# Substitutions in a minibinder against a tRNA methyltransferase

The target is tRNA (cytidine(34)-2'-O)-methyltransferase, which methylates a ribose at the anticodon wobble position. The site is a largely nonpolar helical surface bordered by loops and charged residues.

Target sequence: MNELRIALYQPDIPGNTGTILRLAACLGLAVDIIEPAGFDLSDRNLKRAGMDYIAAVTLTRHVNWERFETWRAESGRRLVLASTKAAEPYTRFEFRADDILLFGRESAGVPDHVHDRADARILIPMAPGQRSLNIAMASAMIVGEAIRQTGAF

Starting binder: MSVKFSPEYRKLLIELYNSSRKLLKLLRKAIKKIKDPKDKKEMAKFIKTFAENVKQIAEIIKKN

Folding the sequences together gives this model.
Amino acid sequence: MNELRIALYQPDIPGNTGTILRLAACLGLAVDIIEPAGFDLSDRNLKRAGMDYIAAVTLTRHVNWERFETWRAESGRRLVLASTKAAEPYTRFEFRADDILLFGRESAGVPDHVHDRADARILIPMAPGQRSLNIAMASAMIVGEAIRQTGAF
Amino acid sequence: MSVKFSPEYRKLLIELYNSSRKLLKLLRKAIKKIKDPKDKKEMAKFIKTFAENVKQIAEIIKKN
């Protein structure tokens, strides 16, 4: 299993979460959900969305940011935030094999205190005429580059 | 107004393209392992959209 992890901050669009879980299953990545989600994350709802075969994905739900951050700090893993406010393009960032790649809410990103606590902040350079990327697409691009750099697959 | 890209920005887009192409190859291999027809269909749809995005990056690079 790849040691990279995807973390989703209070995800609010179930279709995007489902797509990211499928991506993680395909790529062998664990996923952290930082609750509360904007939809019900019960095992029943995940299965109803067609995610029951993604049960091989290691999914950890953290009751809030503070419990996630306590866990992350104890693990010694670096927290790398994808943010439109960041200056460093993700293709120029040096990923580590055990990074946690954090993605914010589709509608609102992350609060300032989460943004400031991240160990690193990276962005996807926007193509001309584009205003934002779908979070599942952004996750794929960043995770793909992290896997390319770290050679884990 | 169409502004020509700086050499640095153009290089950045080429990096994005190359990185995304490698993931696309990986996903096309990985989807073959999916047994559930519904999961396979949803992943195929995502891969198609991702491939279209990668193609758009290539077209932007070519045009500018």

The binder has 64 residues and two helices. Its first helix runs from target R92 and P125 toward C26, and its second covers target R22, M137 and A140. All structures and binding outcomes here come from prediction, not measurement. Each variant is built on the template, the best design so far, which changes only where stated.

## Variant 1

Substituting L to E at position 12, D to L at 36 and D to E at 39 is predicted to be very harmful to binding. No reliable complex emerges. Binder L12 lies against target P89, R92 and P125, where a partly buried carboxylate may be costly.

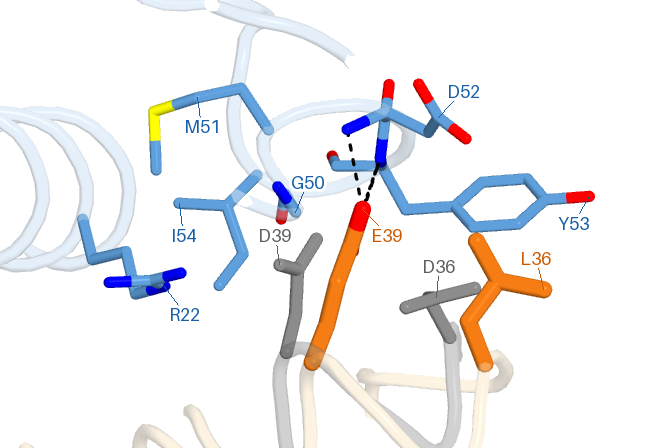
D to E at 39 and D to L at 36 near target R22 and Y53, with old side chains gray, new ones orange and target residues blue. Only one of the repeated predictions is pictured each time, with dashes for its possible hydrogen bonds; only those that persist from model to model count as bonds in the text.

## Variant 2

Predicted affinity after L to I at position 12 and L to H at 16 stands far above the template's. In the first helix, I12 keeps leucine's partners, while H16 retains target Y90 and M141, reaches P125 and hydrogen-bonds to Y90. A ring that both packs and bonds plausibly helps, though neither substitution is isolated. This variant becomes the template.

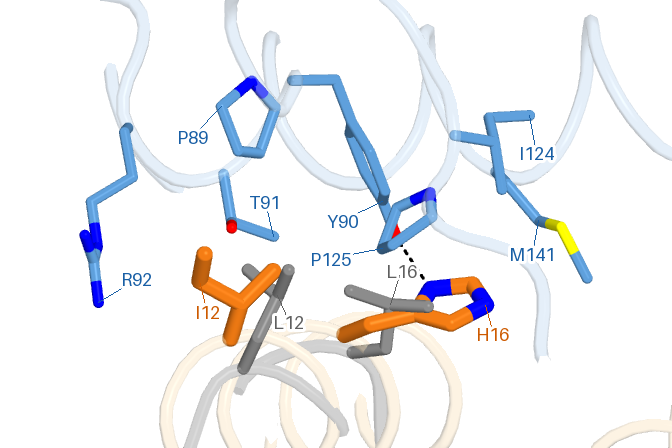
L to H at 16 and L to I at 12, with target Y90, R92 and P125.

## Variant 3

With H to M at position 16, K to F at 33 and D to L at 39, the modelled complex seems more loosely bound. Binder M16 lacks the hydrogen bond to target Y90, and L39 trades a salt bridge with target R22 for nonpolar contacts. Either loss could matter. Binder F33 makes no lasting contact.

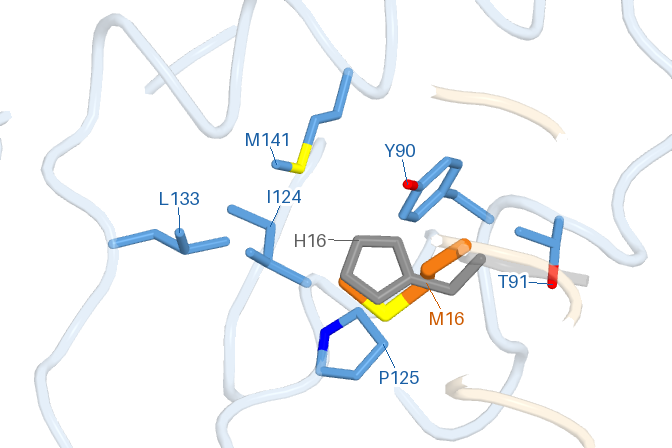
H to M at 16, with target Y90 and P125.

## Variant 4

Substituting S to W at position 20 and F to W at 50 is expected to render the binder far less potent at binding. Its placement becomes uncertain. Both original residues lie near target M141, from opposite binder helices, so two indoles probably overcrowd the space.

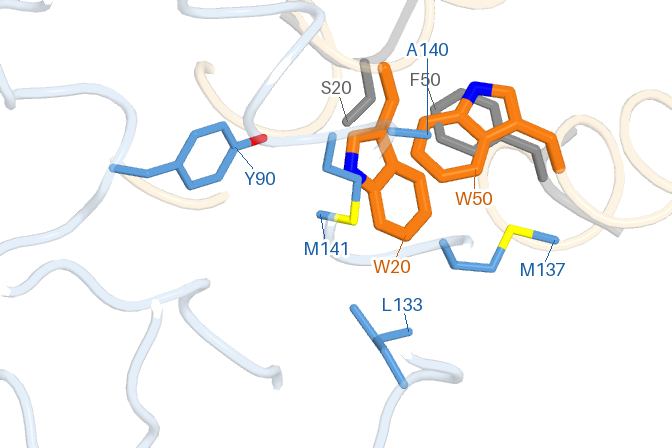
F to W at 50 and S to W at 20, with target Y90 and M141.

## Variant 5

For predicted binding, E to R at position 15, S to T at 19 and L to M at 27 are together very harmful. The model finds no dependable arrangement. Binder E15 pairs with target R92, which arginine would likely repel, and threonine might disturb the hydrogen bond from binder S19 to target E145.

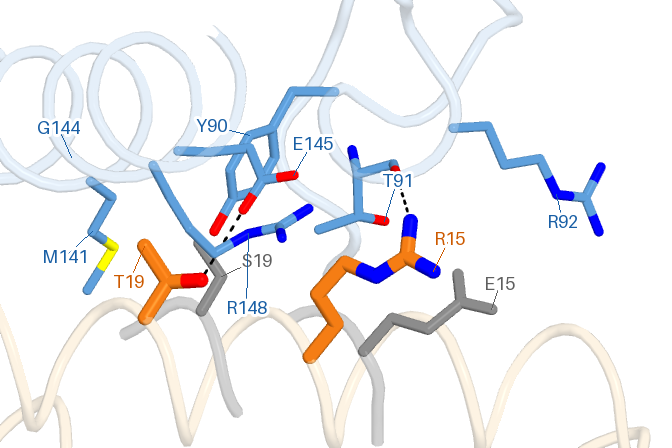
E to R at 15 and S to T at 19, with target R92 and E145.

## Variant 6

Computed affinity after Y to I at position 9 and F to L at 46 falls far below the template's, with no well-defined complex. Binder Y9 hydrogen-bonds to the target M126 backbone, and F46 covers target T19, A136, M137 and A140. Smaller aliphatic side chains may be unable to fill these roles.

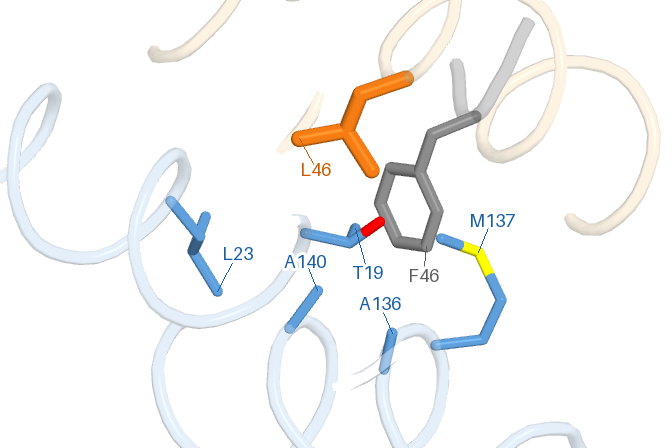
F to L at 46, with target T19 and M137.

## Variant 7

With Q to R at position 56 and I to L at 60, the predicted complex seems about as tightly bound. Late in the second helix, R56 lets go of target Q130, while L60 preserves contact with target A127. This edge appears tolerant.

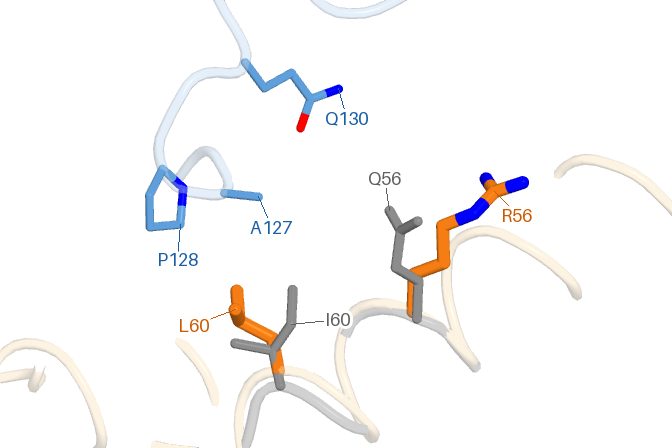
I to L at 60 and Q to R at 56, with target A127 and Q130.

## Variant 8

Substituting H to W at position 16 and D to W at 39 renders the modelled binder much less potent at binding. Both tryptophans spread over more surface, but the hydrogen bond to target Y90 and salt bridge to target R22 disappear. Added bulk apparently does not compensate.

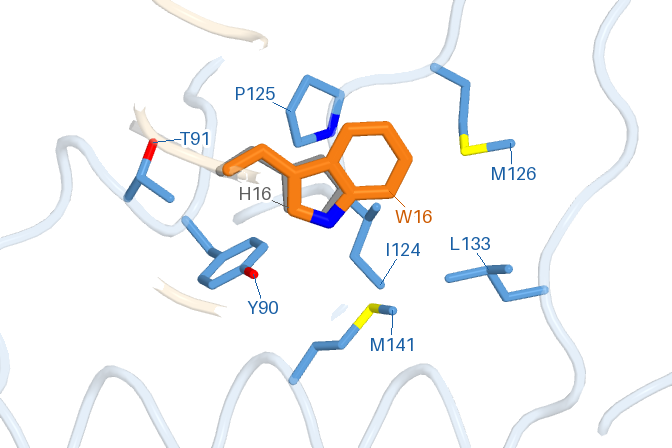
H to W at 16, with target Y90, I124 and M126.

## Variant 9

For predicted binding, K to I at position 11 and F to Y at 50 are essentially inconsequential. Binder residue 11 only grazes target R92 either way. Tyrosine rests on target M137, A140 and M141 as phenylalanine does, suggesting room for the hydroxyl.

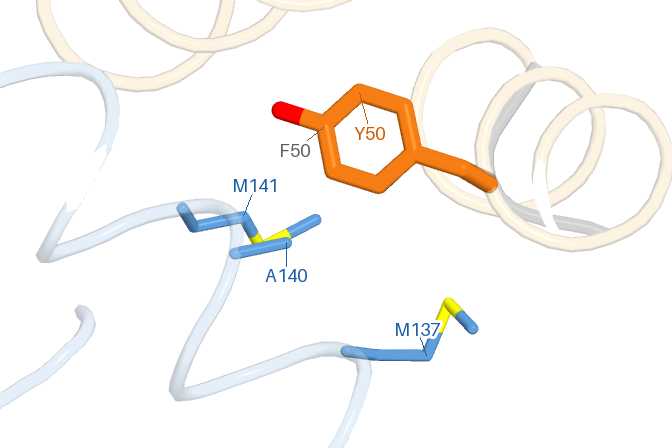
F to Y at 50, with target M137, A140 and M141.

## Variant 10

Expected affinity after V to I at position 3, E to D at 42 and F to E at 46 stands far below the template's. The binder has no reliable placement. A likely cause is the charge introduced into the mostly nonpolar patch under binder F46, although the two conservative substitutions may contribute.

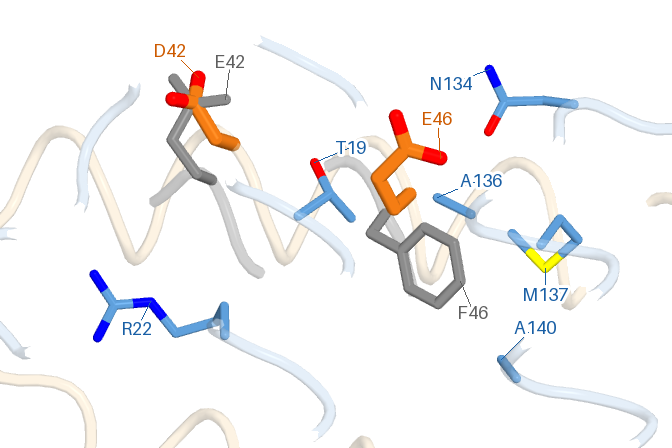
F to E at 46 and E to D at 42, with target R22 and M137.

## Variant 11

With K to R at position 22 and F to V at 46, the computed complex seems far more loosely bound. Binder residue 22 remains a positive charge beside target R148. Valine reaches target T19 but not A136, M137 or A140, again suggesting that position 46 needs a large nonpolar side chain.

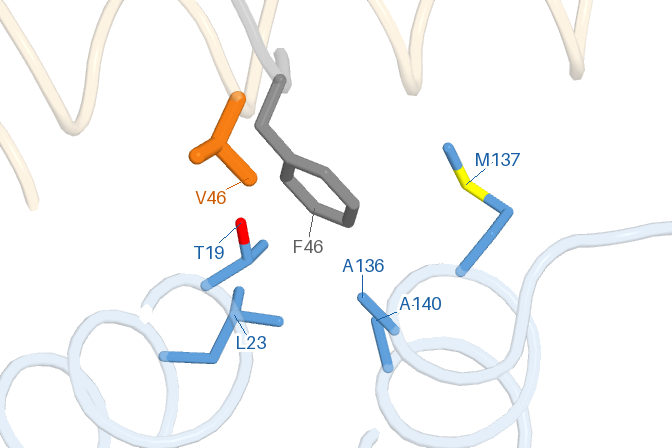
F to V at 46, with target T19, A136 and A140.

## Variant 12

Substituting Y to R at position 9 and F to N at 50 is predicted to render the binder less potent at binding. Arginine keeps the bond to the target M126 backbone but leaves P125, and asparagine loses target A140 and M141. Reduced aromatic packing plausibly explains the decline.

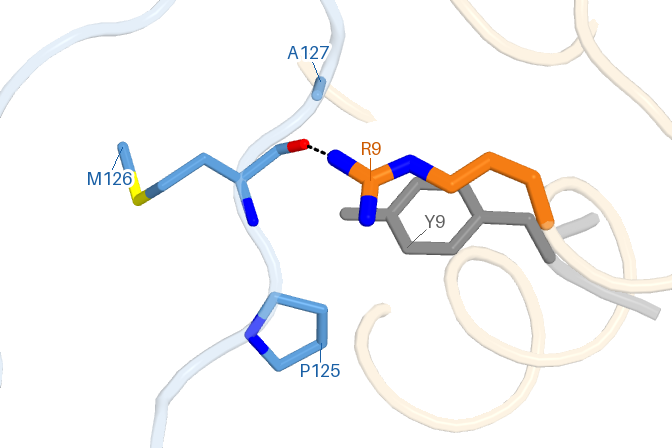
Y to R at 9, with target P125 and M126.

## Variant 13

For modelled binding, H to L at position 16, L to A at 26 and D to S at 39 are very harmful. Leucine cannot hydrogen-bond to target Y90, alanine falls short of target L27, and serine exchanges the salt bridge with target R22 for a bond to the target G50 backbone. These effects cannot be separated.

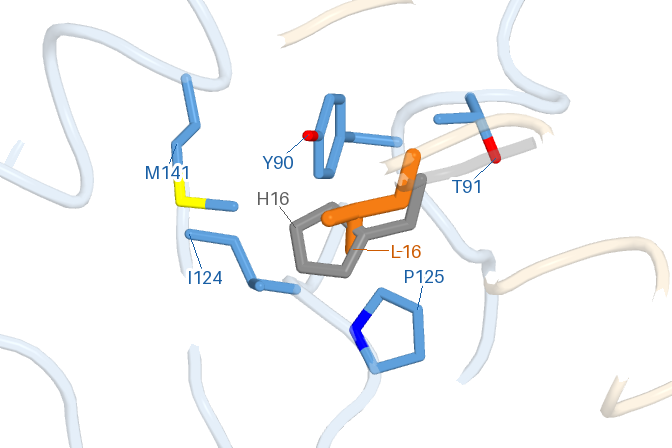
H to L at 16, with target Y90 and M141.

## Variant 14

Predicted affinity after L to T at position 23, I to V at 34 and T to D at 49 stands above the template's. The contacts do not readily explain this, since each new residue touches the target less. Elsewhere, binder S19, L26 and M43 gain contacts with target Y90, I147 and C26, respectively, perhaps reflecting better seating. This variant becomes the template.

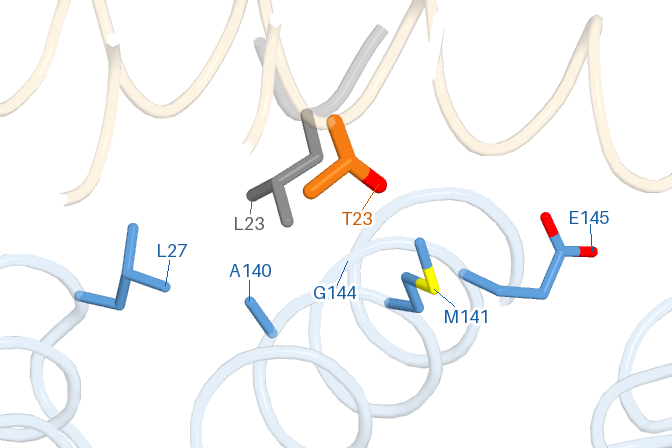
L to T at 23, with target A140 and G144.

## Variant 15

With H to T at position 16 and S to W at 19, the modelled complex seems more loosely bound. Tryptophan hydrogen-bonds to target E145 and the T91 backbone, but threonine only brushes target Y90, P125 and M141. Losing histidine's interactions probably outweighs the additions.

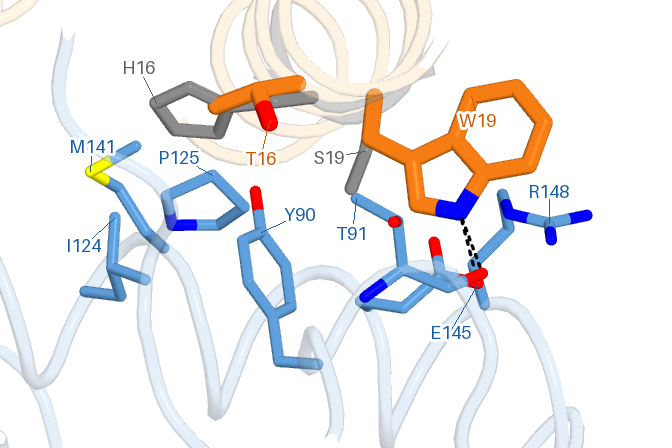
H to T at 16 and S to W at 19, with target Y90 and E145.

## Variant 16

Substituting K to N at position 22 and D to E at 39 leaves predicted binding potency about unchanged. Asparagine removes a positive charge beside target R148, while glutamate keeps the salt bridge to target R22 and reaches Y53. This tolerance suggests that variant 1 suffers from its other substitutions.

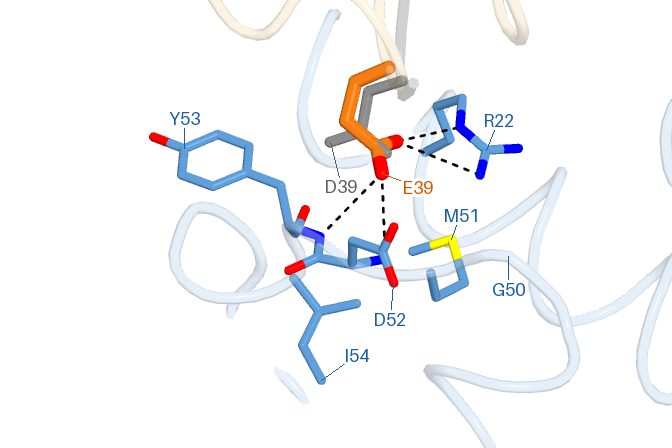
D to E at 39, with target R22 and Y53.

## Variant 17

For computed binding, E to Q at position 15 and I to L at 57 are largely inconsequential. Glutamine replaces the salt bridge to target R92 with a hydrogen bond, so a neutral polar partner seems sufficient. Binder residue 57 still only skims target Q130.

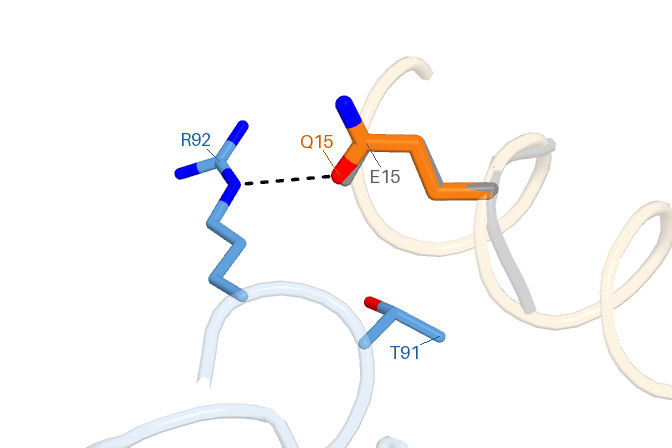
E to Q at 15, with target T91 and R92.

## Variant 18

Predicted affinity after L to M at position 27, D to P at 39 and N to E at 53 stands roughly level with the template's. The new residues rest against target L23, Y53 and L133, respectively. The lost salt bridge to target R22 appears either dispensable or offset by this packing.

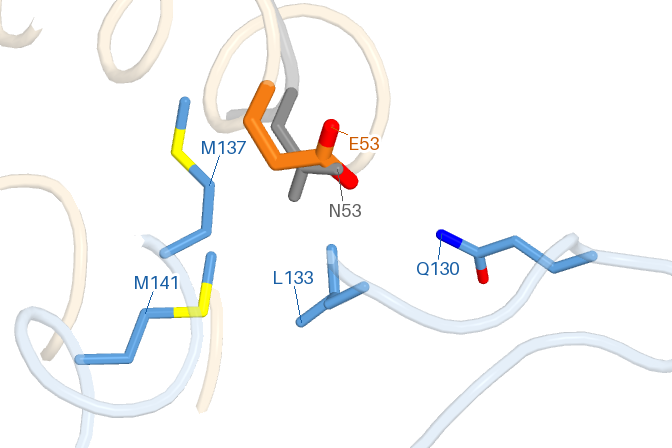
N to E at 53, with target L133 and M137.

## The best design and what the predictions favor

Variant 14 is the best overall, with predicted binding far stronger than the starting design's. It carries I12 and H16 from variant 2, plus T23, V34 and D49.

Final binder: MSVKFSPEYRKILIEHYNSSRKTLKLLRKAIKKVKDPKDKKEMAKFIKDFAENVKQIAEIIKKN

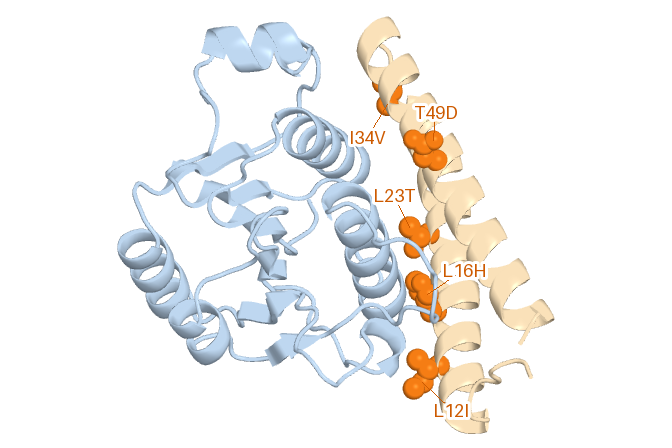
The final complex, with the target pale blue, the binder pale orange and side chains that differ from the start as orange spheres.

Because substitutions come in groups, individual preferences are inferences. On the binder's first helix, the predictions favor histidine at 16, packed against and hydrogen-bonded to target Y90; every variant replacing it fares worse. They also favor a branched nonpolar residue at 12 and tyrosine at 9, both against target P125, and glutamate or glutamine at 15 facing target R92. Binder S19 and L26 extend the interface to target E145 and F153, while T23, V34 and D49 are supported only as a set.

On the second helix, the predictions favor phenylalanine at 46 and phenylalanine or tyrosine at 50, over target M137 and A140. Binder positions 11, 56, 57 and 60 appear permissive, and 39 accepts an acid or proline.

The predictions argue against smaller or charged residues at binder position 46, an acid at 12, arginine at 15, loss of the aromatic rings at 9 and 50, and paired tryptophans at 20 and 50 or at 16 and 39.